Nanobody design against a hemerythrin-like protein

The target is a hemerythrin-like domain-containing protein, possibly represented here by a single domain. The site is a helical surface where aromatic side chains lie among acidic residues and lysines.

Target sequence: MTQIEWDDSLSVGIKLIDEQHKMLIQRIKDLSDAVEQARGLEKILQTLDFMIDYTEFHFSTEEKHMKKLGYPAFDVHKKQHDEFNSTLDCLVEDFEEEGATDALSISINTFLINWLVKHIKSMDKKFGEFLQKKEFEI

The binder is a nanobody (VHH) of 116 residues, with the starting sequence: QLQLVESGGGLVQAGGSMRLSCAASGSVSGYRTGWHRQAPGKQRELVAAIYKRFTFYDDSVKGRFTISRDNTKNTVYLQMNSLKVEDTAVYYCARDDDDDTGLDYWGQGTQVTVSS

This is the structural model for those sequences.
């Protein structure tokens, strides 16, 4: 499976958000490892449950900062967060109904990797650039 | 309107311990709640935060400070161990707002002074 690694170029300049991105990256790696090593349904569901709750923590943190600072693309960013949450809820329901089939496990892992890579490298980097510009102007 | 009241601050010698409490007039369980501090002449900085089962700590306090929450009392705690003179600041409790205003709720702060 494709993996994402943290490096300092992914930093957005807020310590809490950077730590949240590192944690999400690590949990996706844990999910990928559990799938590849066939560690079983319980480990996959534990990792996914952690990711669901942690994603809520992460999105609310970003949205709070964006609103506080008047980030111009807040509505676009929040829409991406809402779509992720809705998609994730549907996939979790599929897990609960069908169990941890190999196909479903690969699909949700691929979804999470692709979404997180796009989110960090596209949306969050732009927010980080805005924060740096805003700080210099204060 | 949510009220946050900090308590537990005071004077302590370096290497000592202190526990701060933040009593809220409303729920803290569904919201990000945290402790910030501000030393004289410095910007306010996030020290620790709690949201559901997740915690965050600034690197300067990791391993020394522990944040916790009692949902039945709507209270958030900060246990501070191995205190350093550099930890001297006014400590503020803060919680996320209830609406889209983007404003947090803040307490009035409690002074922590660490003497050498």

All structures and binding outcomes here are computed, and none has been tested by experiment. Residues are numbered sequentially along each chain rather than by an antibody scheme, and CDR1 to CDR3 are the binder's variable loops.

Round 1. Changing aspartate 58 to glutamate in CDR2 appears to compromise predicted binding. The change keeps the negative charge and adds a methylene group. Neither the starting design nor the variant can be placed reliably on the target, so contacts cannot explain the result. Asp58 stays.

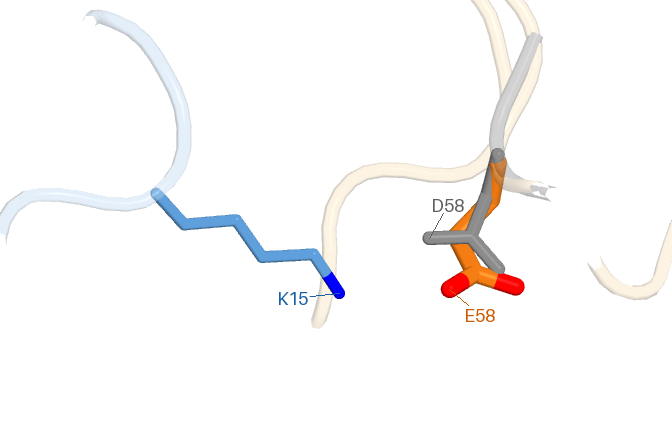
Aspartate 58 to glutamate, with the old binder laid onto the new pose, the old side chain in gray, the new one in orange and target Lys15 in blue. In every panel, a dashed line is a polar contact in that particular model; the text goes by what most predictions agree on, which may be fewer bonds.

Round 2. Modeling places the change of aspartate 97 to serine, in CDR3, above the best design so far. The binder now adopts a credible pose, although Ser97 has no consistent contact with the target. Removing a charge from a string of aspartates may ease repulsion within the loop, an indirect effect that the contacts cannot confirm. Ser97 is carried forward.

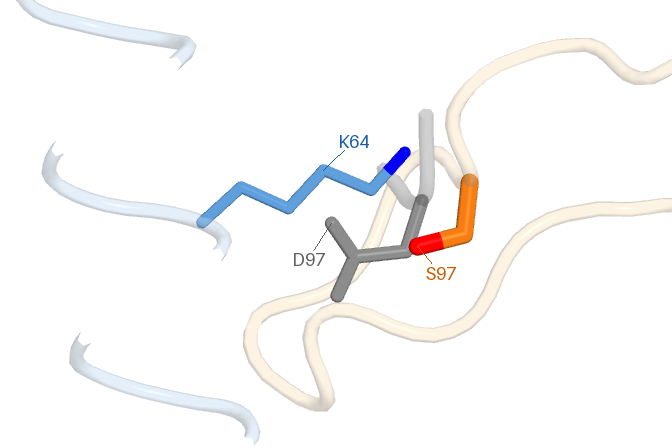
Aspartate 97 to serine, shown with target Lys64.

Round 3. With aspartate 104 changed to glutamate in CDR3, the variant is predicted to bind far worse than the best design so far. Asp104 forms a salt bridge with target Lys64, whereas the variant has no dependable pose. Since the charge is the same, the extra length presumably fits poorly in this version of the binder. Asp104 stays.

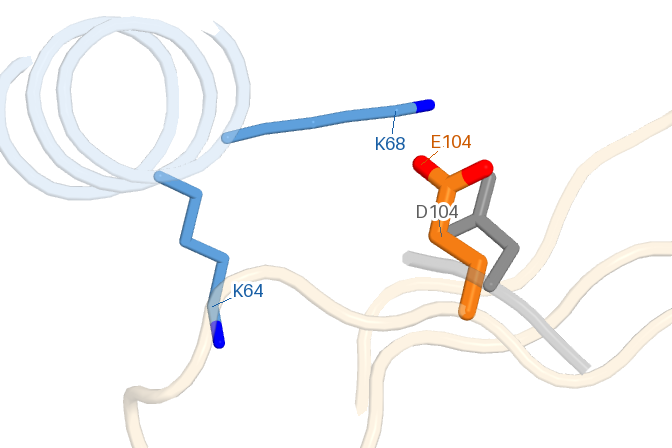
Aspartate 104 to glutamate, shown with target Lys64 and Lys68.

Round 4. Changing threonine 33 to valine in CDR1 leaves the binder's expected affinity about the same. A methyl replaces a hydroxyl with little change in shape, and neither residue is in steady contact with the target, which probably explains the indifference. Thr33 is retained.

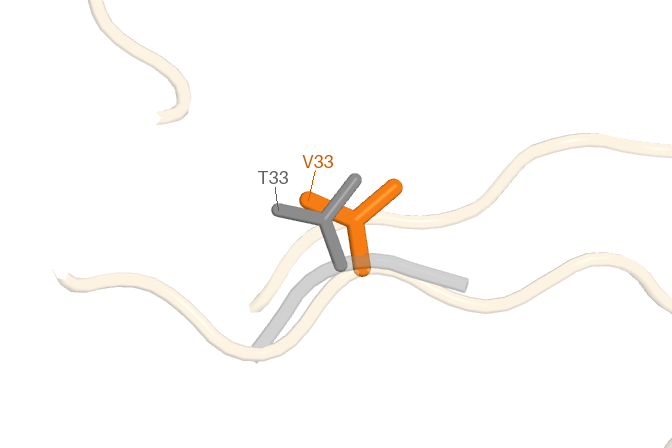
Threonine 33 to valine, with no target residue close enough to be drawn.

Round 5. Changing arginine 32 to glutamine in CDR1 appears to boost predicted binding. Arg32 lies against target Phe57, Ser60, Thr61 and Lys64 and hydrogen-bonds to the side chain and backbone of Ser60, but it also brings its positive charge close to that of Lys64. The neutral Gln32 keeps the Phe57 contact and hydrogen-bonds to Thr61. Relief from repulsion plausibly outweighs the contacts given up. Gln32 is carried forward.

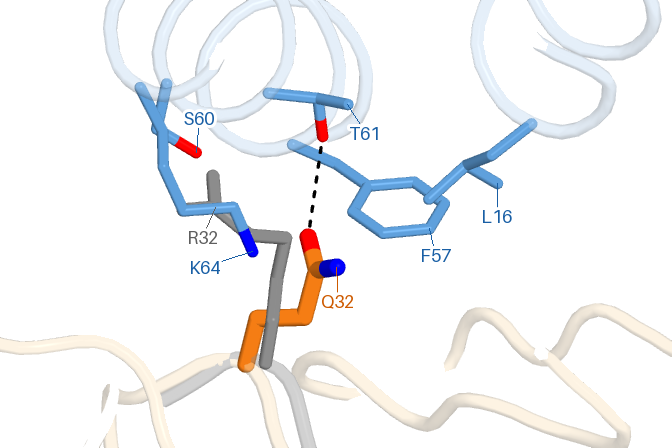
Arginine 32 to glutamine, shown with target Phe57, Ser60, Thr61 and Lys64.

Round 6. Modeling places the change of lysine 52 to tyrosine, in CDR2, below the best design so far. Lys52 makes a salt bridge with target Glu56, which Tyr52 only grazes. The cost could come from the missing charge pair or from accommodating a bulky ring that adds little contact, and this round alone cannot separate the two. Lys52 stays.

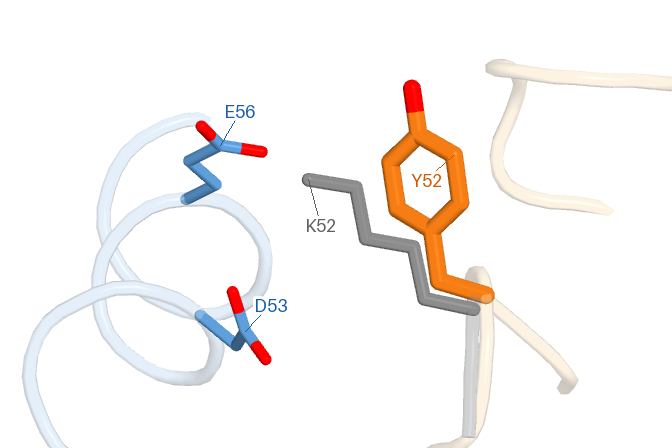
Lysine 52 to tyrosine, shown with target Asp53 and Glu56.

Round 7. With phenylalanine 56 changed to isoleucine in CDR2, the variant is predicted to bind far worse than the best design so far. The binder's Phe56 rests against target Leu16 and Glu19, and with isoleucine the complex no longer takes a reliable shape. Both side chains are hydrophobic, so the reach and flat face of the ring seem to matter. Phe56 stays.

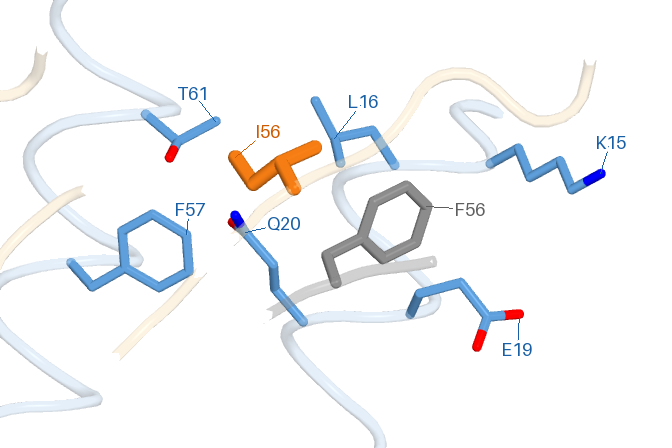
Phenylalanine 56 to isoleucine, shown with target residues including Lys15, Leu16 and Glu19.

Round 8. Changing glutamine 32 to phenylalanine in CDR1 together with tyrosine 51 to phenylalanine in CDR2 makes the expected binding much weaker. Phe32 touches target Leu16 and Phe57 but lacks glutamine's hydrogen bond to Thr61. Phe51 still lies against target Glu56 and Phe57 but lacks tyrosine's hydrogen bond to Glu56. The added nonpolar contact may not repay the lost polar ones, though the drop cannot be assigned to either change alone. Neither is kept from this round.

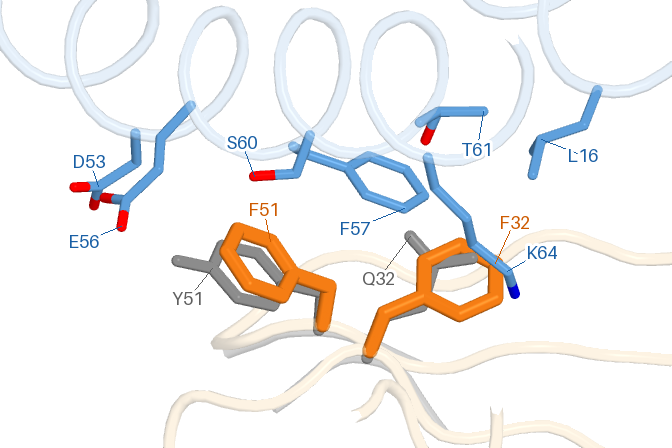
Glutamine 32 to phenylalanine and tyrosine 51 to phenylalanine, shown with target residues including Leu16, Glu56, Phe57 and Thr61.

Round 9. Changing phenylalanine 54 to tyrosine in CDR2 appears to weaken predicted binding. The binder's Phe54 nestles among target Phe50, Asp53, Tyr54 and Phe57. Tyrosine loses the contact with Phe50 while keeping the rest. Its hydroxyl may be awkward to bury in this largely aromatic patch, shifting the ring. Phe54 stays.

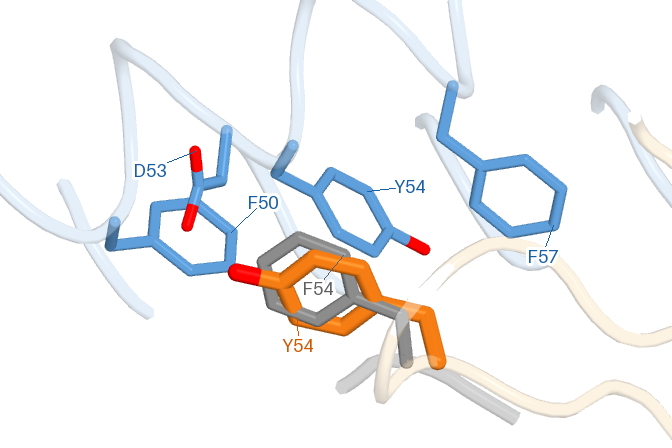
Phenylalanine 54 to tyrosine, shown with target Phe50, Asp53, Tyr54 and Phe57.

Round 10. Modeling places the change of lysine 52 to asparagine, in CDR2, about level with the best design so far. The salt bridge to target Glu56 gives way to a glancing contact, as it does with tyrosine. The bridge therefore seems dispensable, and the loss in round 6 more likely reflects the ring's bulk or character. Lys52 is retained.

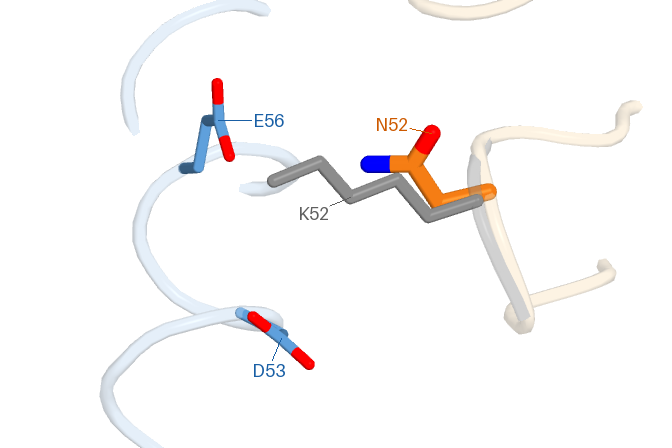
Lysine 52 to asparagine, shown with target Asp53 and Glu56.

Round 11. With aspartate 104 changed to tyrosine in CDR3, the variant is predicted to bind worse than the best design so far. Tyr104 leans against target Lys64 in place of the salt bridge, and the backbones of binder Gly102 and Leu103 gain hydrogen bonds to that lysine. These neutral contacts apparently do not make up for the charge pair. Asp104 stays.

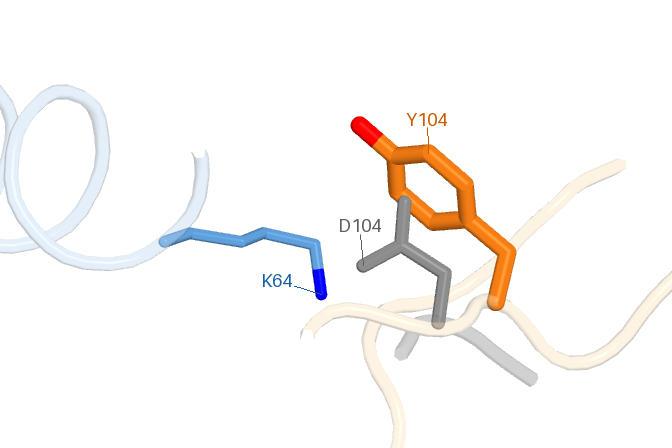
Aspartate 104 to tyrosine, shown with target Lys64.

Round 12. Changing tyrosine 51 to lysine in CDR2 greatly lowers the binder's expected affinity. Lys51 still meets target Phe57 and gains a hydrogen bond to Ser60, but it loses both the packing and the hydrogen bond with Glu56, despite carrying the opposite charge. A flexible, charged chain seems a poor substitute for a broad ring on this surface. Tyr51 stays.

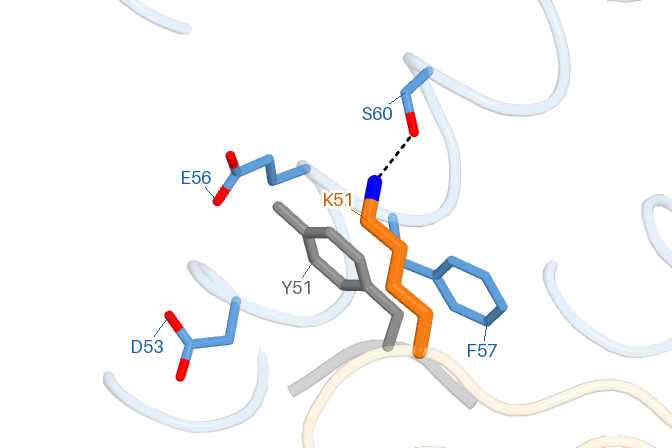
Tyrosine 51 to lysine, shown with target Asp53, Glu56, Phe57 and Ser60.

Round 13. Changing tyrosine 51 to phenylalanine in CDR2 together with aspartate 104 to glutamate in CDR3 appears to boost predicted binding. Phe51 keeps a ring against target Glu56 and Phe57 without the hydrogen bond, while Glu104 preserves the salt bridge to target Lys64 and also lies along that residue. Neither change can take the credit alone. Both appear in much poorer variants earlier, Glu104 alongside Arg32 and Tyr51, and Phe51 alongside Phe32, which suggests that the surrounding sequence matters. Both are carried forward.

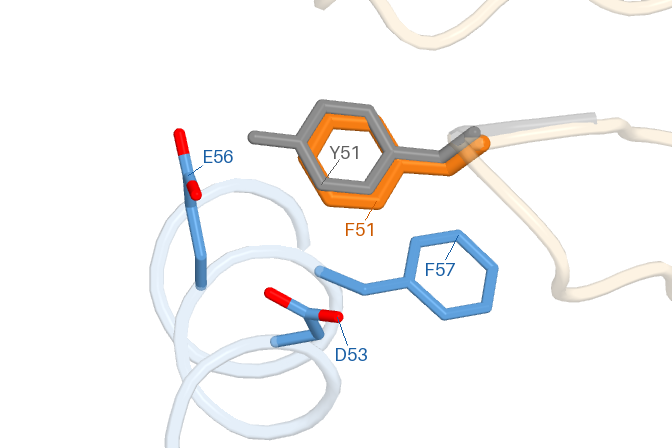
Tyrosine 51 to phenylalanine, shown with target Asp53, Glu56 and Phe57.

Round 14. Modeling places the change of aspartate 96 to glutamine, in CDR3, far below the best design so far. Asp96 sits against target Lys64 and forms a salt bridge with it, while the variant cannot be positioned with confidence. Glutamine is both neutral and longer, so it probably removes an anchor for the loop. Asp96 stays.

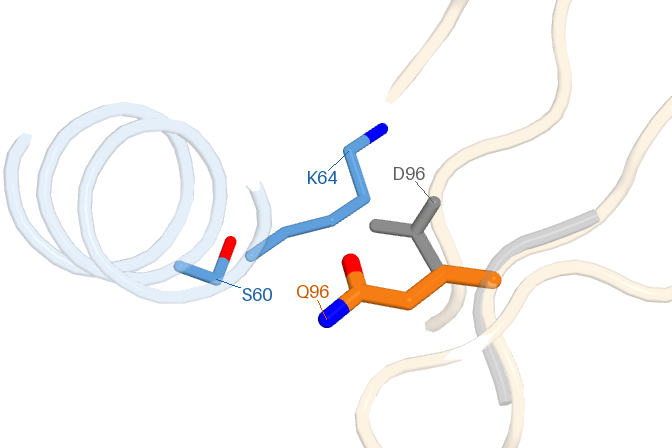
Aspartate 96 to glutamine, with the variant laid onto the earlier design's pose, shown with target Ser60 and Lys64.

Round 15. With aspartate 96 changed to glutamate, the variant is predicted to bind worse than the best design so far. Glu96 keeps the charge but loses the salt bridge, only brushing target Ser60 and Lys64. The binder's Glu104 also loses its close packing with Lys64. Together with round 14, this suggests that the position needs aspartate's short reach as well as its charge. Asp96 stays.

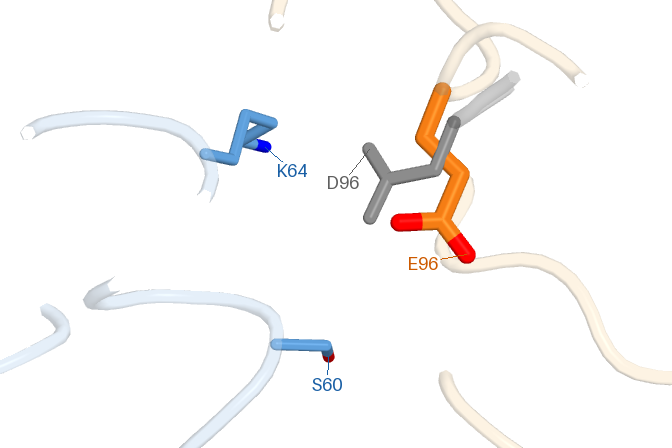
Aspartate 96 to glutamate, shown with target Ser60 and Lys64.

The best design overall comes from round 13 and combines arginine 32 to glutamine, tyrosine 51 to phenylalanine, aspartate 97 to serine and aspartate 104 to glutamate. It is predicted to bind far better than the starting design, and its interface is modeled with moderate confidence.

Final sequence: QLQLVESGGGLVQAGGSMRLSCAASGSVSGYQTGWHRQAPGKQRELVAAIFKRFTFYDDSVKGRFTISRDNTKNTVYLQMNSLKVEDTAVYYCARDSDDDTGLEYWGQGTQVTVSS

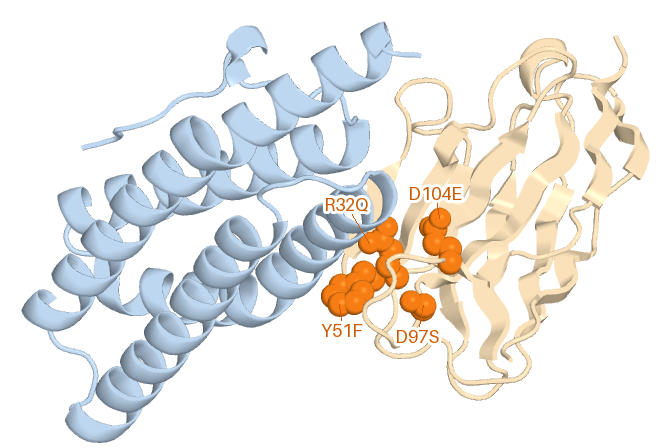
The whole final complex, with the target in pale blue, the binder in pale orange and the side chains that differ from the start as orange spheres.

Against this target, the predictions favor an aromatic CDR2. The binder's Phe54 sits among target Phe50, Asp53, Tyr54 and Phe57, its Phe56 covers target Lys15, Leu16 and Glu19, and its Phe51 lies against target Glu56 and Phe57. Adding a hydroxyl at binder position 54 is disfavored, and replacing the ring with isoleucine at 56 or lysine at 51 is strongly so.

Several other contacts surround these rings. The binder's Arg53 forms salt bridges with target Asp49 and Asp53, and its framework Leu46 touches target Leu16, though neither position is varied. Its Asp58 pairs with target Lys15 and is preferred to glutamate in the starting design. Its Lys52 pairs with target Glu56, but a small polar asparagine is predicted to serve about as well, while tyrosine does not.

Around target Lys64, the predictions favor well-placed acids: a short aspartate at binder position 96 and an acid at 104, where glutamate is favored only in the design that also has Gln32 and Phe51. Position 97 fares better with serine than with a further aspartate, and position 32 with a neutral glutamine that hydrogen-bonds to target Thr61. The models argue against bringing a positive charge close to Lys64, removing the acids that pair with it, or treating aspartate and glutamate as interchangeable.